# Shaping a minibinder against a CRISPR-associated protein

The target was a CRISPR-associated protein from Pyrobaculum aerophilum, and the starting design was a 63-residue minibinder. All structures and binding outcomes here came from computational prediction, and none was measured.

Target sequence: MIQKEDVVSRAAAVARIAVNVEMAYDVIDELARMPEKYPELFARLSRLISKVARDVDKIINEKRLDAESDKILKNAYKRLSAWPKLLEDLFAELESKDEATRANMIRKFAALAVAPDTLTNKLNKILQG

Starting design: EREREREREREREEVEKVVEKMLDIVEDEFSSSSSSDDSILLKFARFAVGTKKDLALLLIILV

The binder had two helices, and the second made most of the contacts with a largely helical target surface. Binder L41, F44 and F47 lay against a nonpolar patch that included target W83, L86 and F109, while binder L58, I61 and L62 gathered around target L73. Salt bridges reached target R79, K97, K108 and K122.

Each trial mutated the template, meaning the best design so far, and was compared with it. Mutated positions always belong to the binder.

## Trial 1: F44->V + A45->L

In the second helix, F44 touched target L86, L90 and F109, and A45 touched target L112. For the double mutant, predicted association was favored over the starting design, and it became the template.

V44 kept the old partners and added target W83, while L45 extended to target F109 and A113. The pair probably fitted this nonpolar patch more closely, though neither mutation could be credited alone.

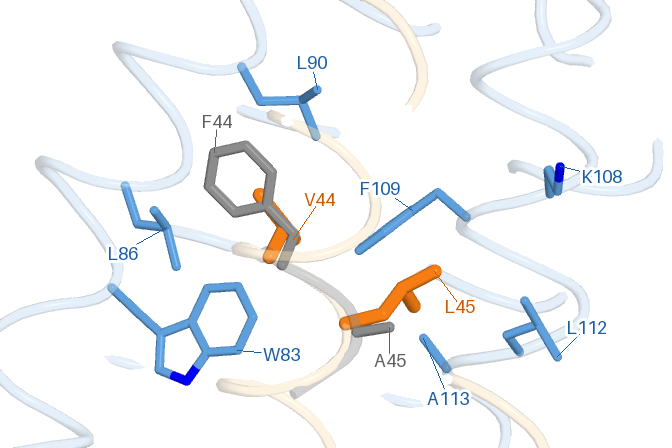
F44->V + A45->L near target W83, L86, F109 and L112, with old side chains gray, new ones orange and target residues blue. Only one of the repeated predictions is pictured each time, with dashes for its possible hydrogen bonds; the text goes by what most predictions agree on, which may be fewer bonds.

## Trial 2: M22->Q + T51->M

M22, in the first helix, rested on target P116, and T51, in the second, lay against target W83 and hydrogen-bonded to it. The variant was predicted to bind far less strongly.

Q22 only grazed target L112 and V114. M51 touched target I49, L80 and W83 but made no hydrogen bond. Either loss could have mattered.

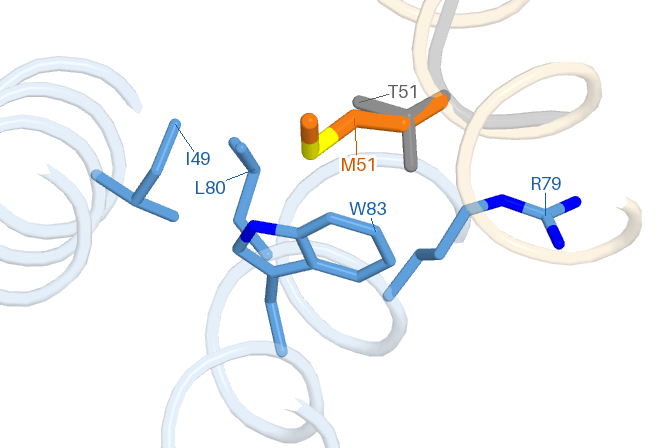
T51->M near target I49, L80 and W83.

## Trial 3: V44->R + L55->V

V44 sat among target W83, L86, L90 and F109, and L55, further along the helix, met target V21 and L119. With these mutations, the binder was predicted to grip the target far worse.

No reliable bound arrangement emerged. Burying arginine's charge would be costly, and valine might have fallen short of leucine's partners, but the two effects could not be separated.

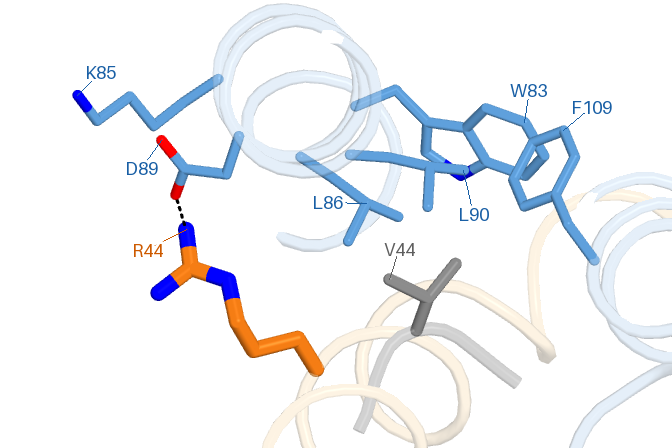
V44->R near target W83, L86, L90 and F109.

## Trial 4: F30->V + V63->A

F30, in the first helix, touched target K108, and the terminal V63 touched target I126. The variant was expected to lose much of its affinity.

V30 had no lasting partner, and A63 merely brushed target K122. Shrinking both side chains plausibly removed useful nonpolar contact, with each one's share unknown.

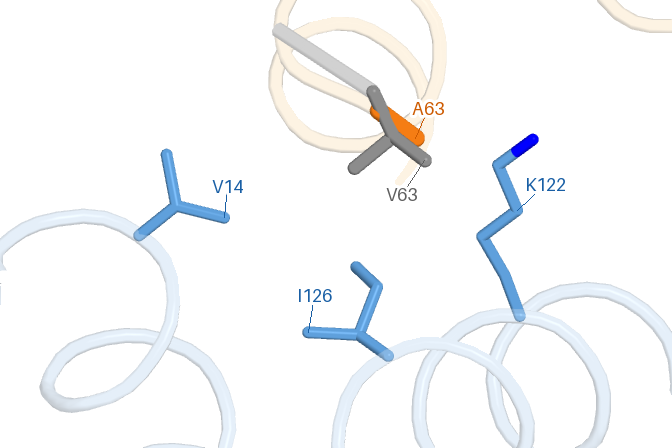
V63->A near target V14, K122 and I126.

## Trial 5: T51->M

Here T51, the hydrogen-bond partner of target W83, changed alone. The modelled effect on binding was strongly detrimental.

M51 touched target L80 and W83 without that bond, and binder L55, L59 and I61 each lost contact with part of the target. Threonine's small size and hydroxyl probably helped seat the helix. This mutation alone could have accounted for the outcome of trial 2.

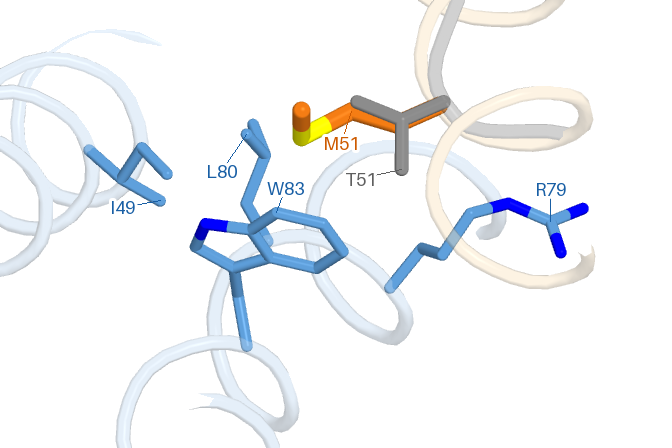
T51->M near target R79, L80 and W83.

## Trial 6: D37->S

D37, early in the second helix, touched target M105 and formed a salt bridge with target K97, but lay near the like-charged target E93. Predicted association for the mutant was on par with the template, which was retained.

S37 hydrogen-bonded to both charged residues and still touched M105. Relief from repulsion may have offset the lost salt bridge.

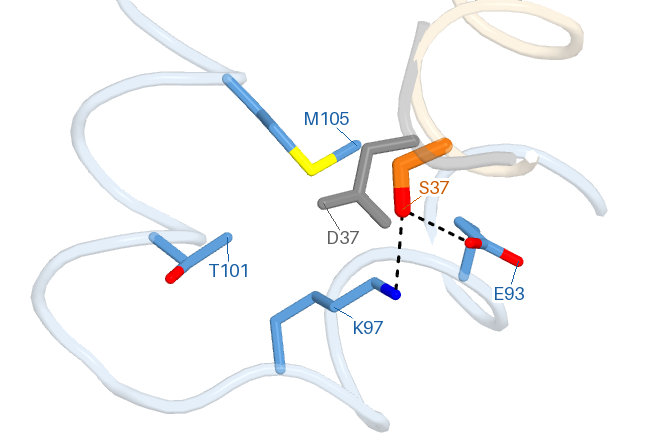
D37->S near target E93, K97 and M105.

## Trial 7: A48->I

A48, midway along the second helix, lay against target W83. The variant was computed to bind less strongly.

I48 added target F109 and A113, but binder M22, E29 and F30 lost contacts as the first helix picked up others. Isoleucine's branching close to the backbone may have shifted the fit, although the contacts left the cause unclear.

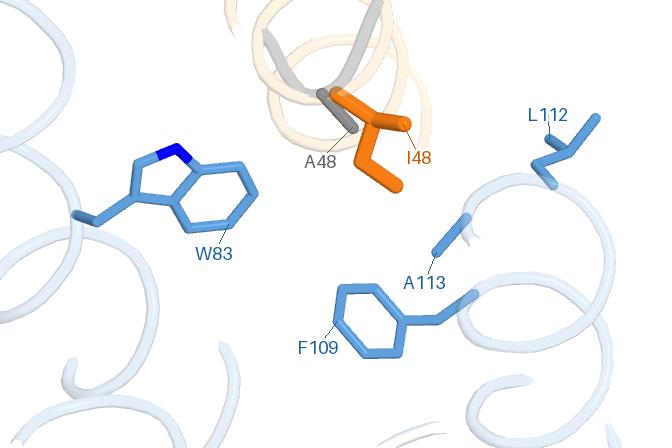
A48->I near target W83, F109 and A113.

## Trial 8: L55->W

L55 spanned target V21 and L119. With tryptophan there, the binder was predicted to grip worse.

W55 touched target I17, A18 and V21 but left L119, and binder K52 lost its hydrogen bond to the backbone of target L112. The rigid ring probably suited this site less well than leucine.

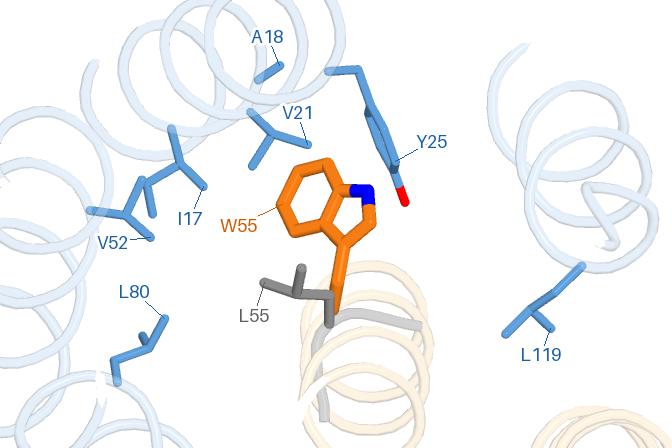
L55->W near target I17, A18, V21 and L119.

## Trial 9: V63->Q

V63 ended the chain against target I126. The variant was expected to keep the template's affinity, and it was not adopted.

Q63 hydrogen-bonded to target K122 instead. The terminus was probably exposed enough to trade a nonpolar contact for a polar one.

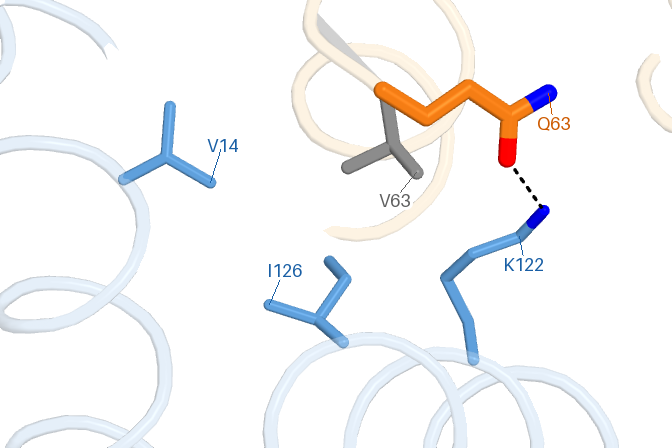
V63->Q near target K122 and I126.

## Trial 10: F47->V

F47, in the second helix, covered target R79, A82, W83 and L86. The computed effect on binding was neutral, so the template stood.

V47 retained all these partners except A82, suggesting that the aromatic ring was dispensable.

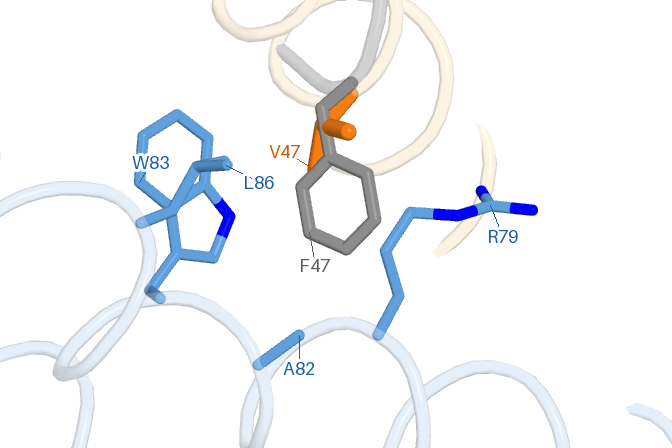
F47->V near target R79, A82, W83 and L86.

## Trial 11: A48->W

The template still had the small A48 against target W83. With tryptophan, predicted association matched the template's, and alanine was kept.

W48 reached target Y25, I28, W83 and A113 and hydrogen-bonded to the A113 backbone, while binder K52 lost its bond to the target L112 backbone. Gains and losses may have cancelled. Size alone therefore could not explain the isoleucine result.

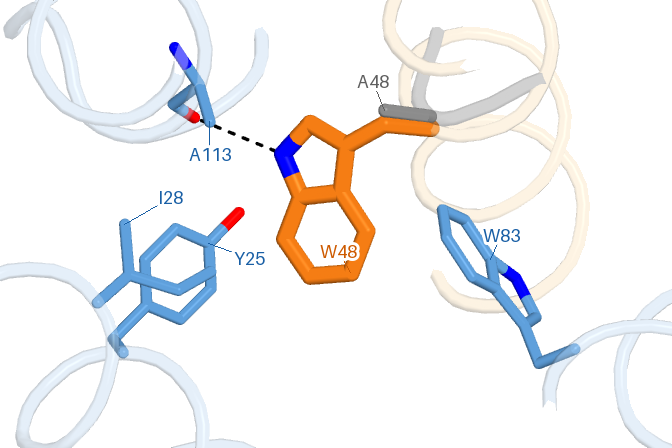
A48->W near target Y25, I28, W83 and A113.

## Trial 12: F30->M + D54->G

F30 leaned on target K108, while D54, in the second helix, touched target A76 and formed a salt bridge with target R79. The variant was expected to bind much more weakly.

The prediction did not settle on a dependable complex. Glycine removed the salt-bridging group and tends to destabilize helices, but losing the F30 ring could also have contributed.

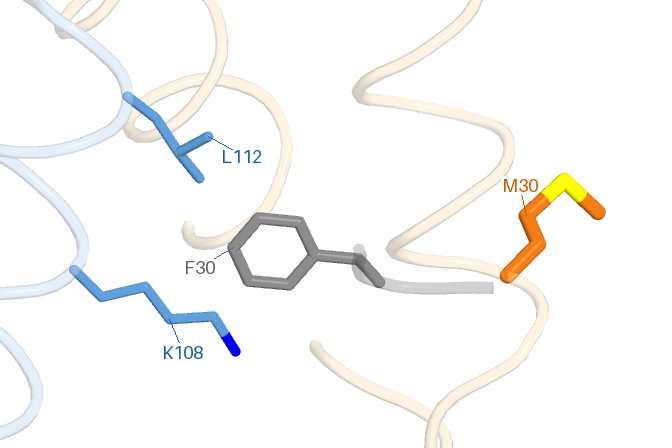
F30->M near target K108 and L112, with the variant laid onto the template's pose.

## Trial 13: L45->H

L45 nestled against target F109, L112 and A113. With histidine, the modelled grip was far worse.

H45 kept only L112, and neighboring binder V44 lost target W83. A polar ring was probably a poor match for this nonpolar patch.

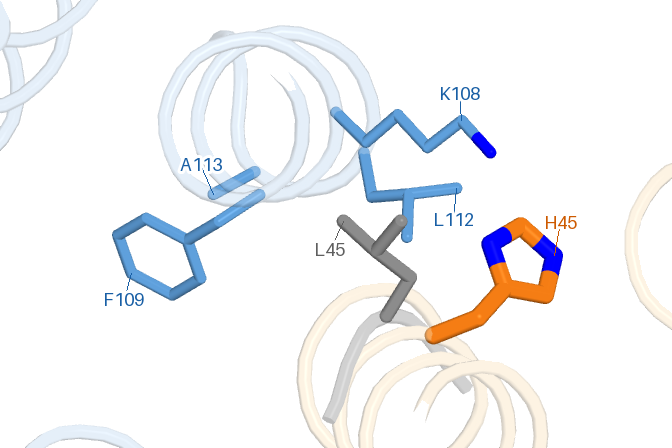
L45->H near target F109, L112 and A113.

## Trial 14: G50->L + I61->V

In the second helix, the G50 backbone hydrogen-bonded to target R79, and I61 touched target S69, I72 and L73. The variant was predicted to hold its affinity, leaving the template unchanged.

L50 replaced the hydrogen bond with side-chain contact to R79, and V61 no longer reached L73. Both changes may have been mild, or they may have offset each other.

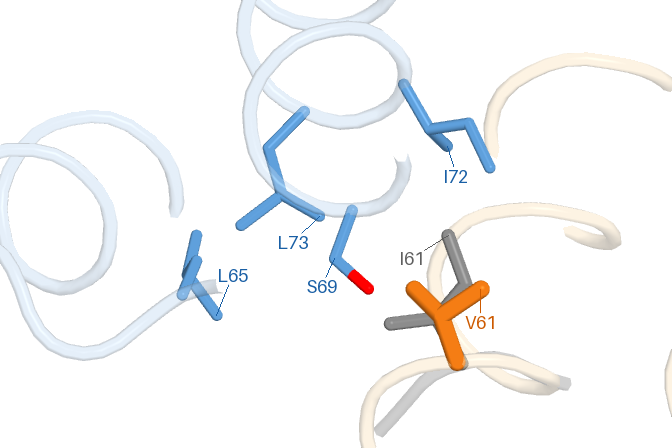
I61->V near target S69, I72 and L73.

## Trial 15: S36->N

S36, near the start of the second helix, only skimmed target E93. The predicted effect on binding was neutral, and serine stayed.

N36 found no consistent partner, so this peripheral position probably contributed little.

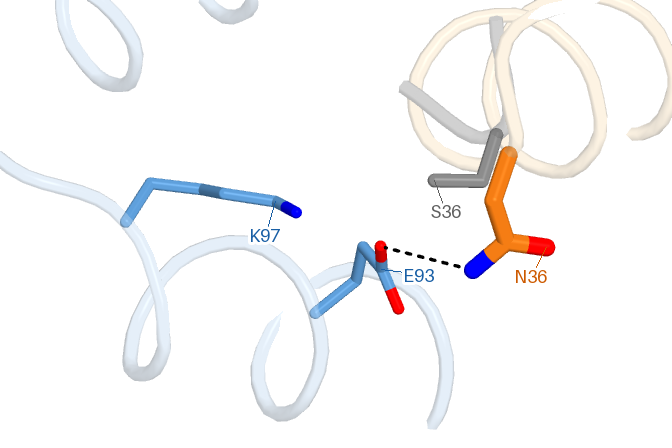
S36->N near target E93 and K97.

## Trial 16: E14->L + I60->E

E14, in the first helix, lightly touched target T118, as I60, in the second, did target K122. For this binder, predicted association was heavily disfavored relative to the template.

L14 settled against T118 and E60 formed a salt bridge with K122, yet binder M22, E29 and I40 lost contacts. The attractive local changes did not explain the result, and a wider shift in the fit was one possibility.

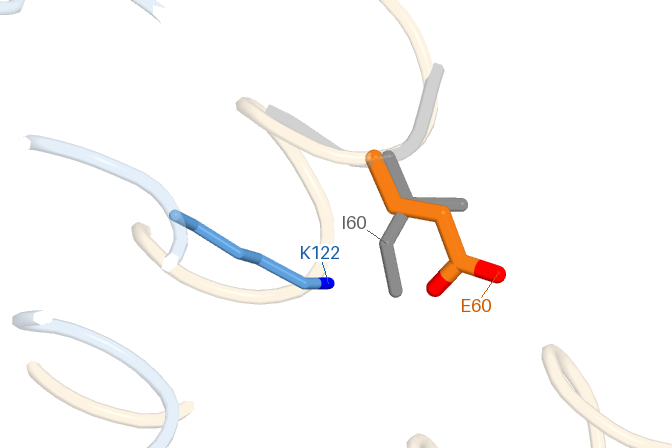
I60->E near target K122.

## Trial 17: A56->Q

A56, in the second helix, made only faint contact with target L119. The variant was predicted to bind more strongly, and it became the template.

Q56 lay against L119 and hydrogen-bonded to target T118. Glutamine likely suited this mixed surface, offering a carbon stem to the leucine and an amide to the threonine.

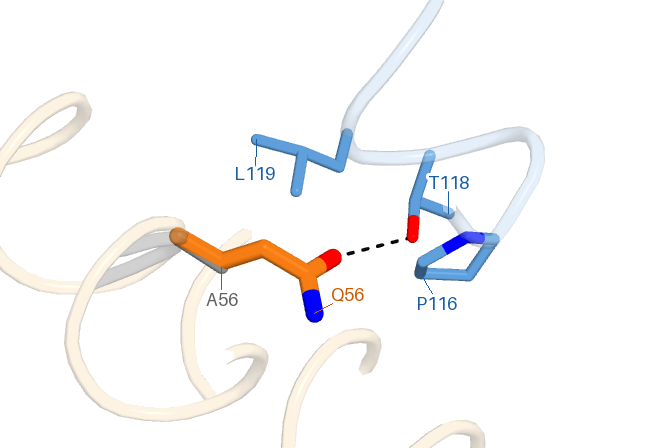
A56->Q near target P116, T118 and L119.

## Trial 18: V63->Q

In the template carrying Q56, V63 still touched target I126. With glutamine, the predicted grip was about the same, and valine was retained.

This time Q63 rested against I126 rather than bonding to target K122, again suggesting a tolerant terminus.

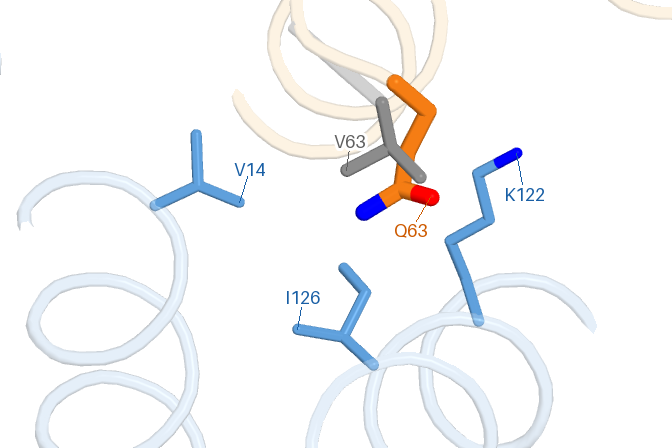
V63->Q near target V14, K122 and I126.

## The final design and the target's preferences

The best design, from trial 17, carried F44->V + A45->L + A56->Q. It had a confidently modelled interface and was predicted to bind far better than the start.

Final design: EREREREREREREEVEKVVEKMLDIVEDEFSSSSSSDDSILLKVLRFAVGTKKDLQLLLIILV

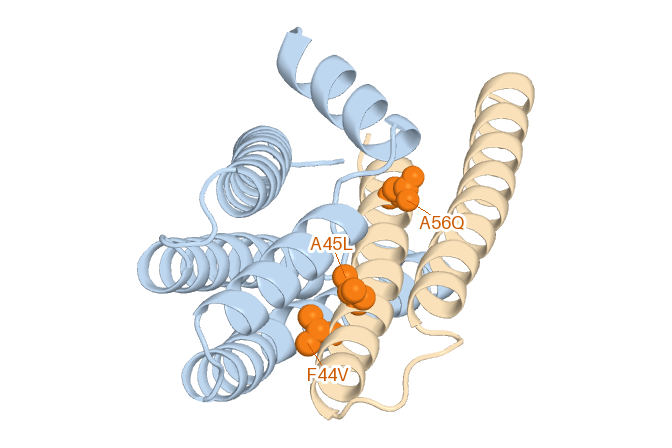
The whole final complex, with the target pale blue, the binder pale orange and side chains that differ from the start as orange spheres.

The predictions favored a nonpolar center with well-placed polar groups along the binder's second helix. They preferred valine at 44 paired with leucine at 45 against target W83, F109 and L112, threonine at 51 bonding to target W83, leucine at 55 between target V21 and L119, and glutamine at 56 reaching target T118. Binder F30 and D54 seemed worth keeping, although they were changed only alongside other residues. Positions 36, 37, 47 and 63 tolerated the substitutions tried singly.

The predictions argued against histidine at 45, isoleucine at 48, methionine at 51 and tryptophan at 55, and less directly against a charge at 44. They also cautioned against adding bulk or a salt bridge when it came with lost contacts elsewhere.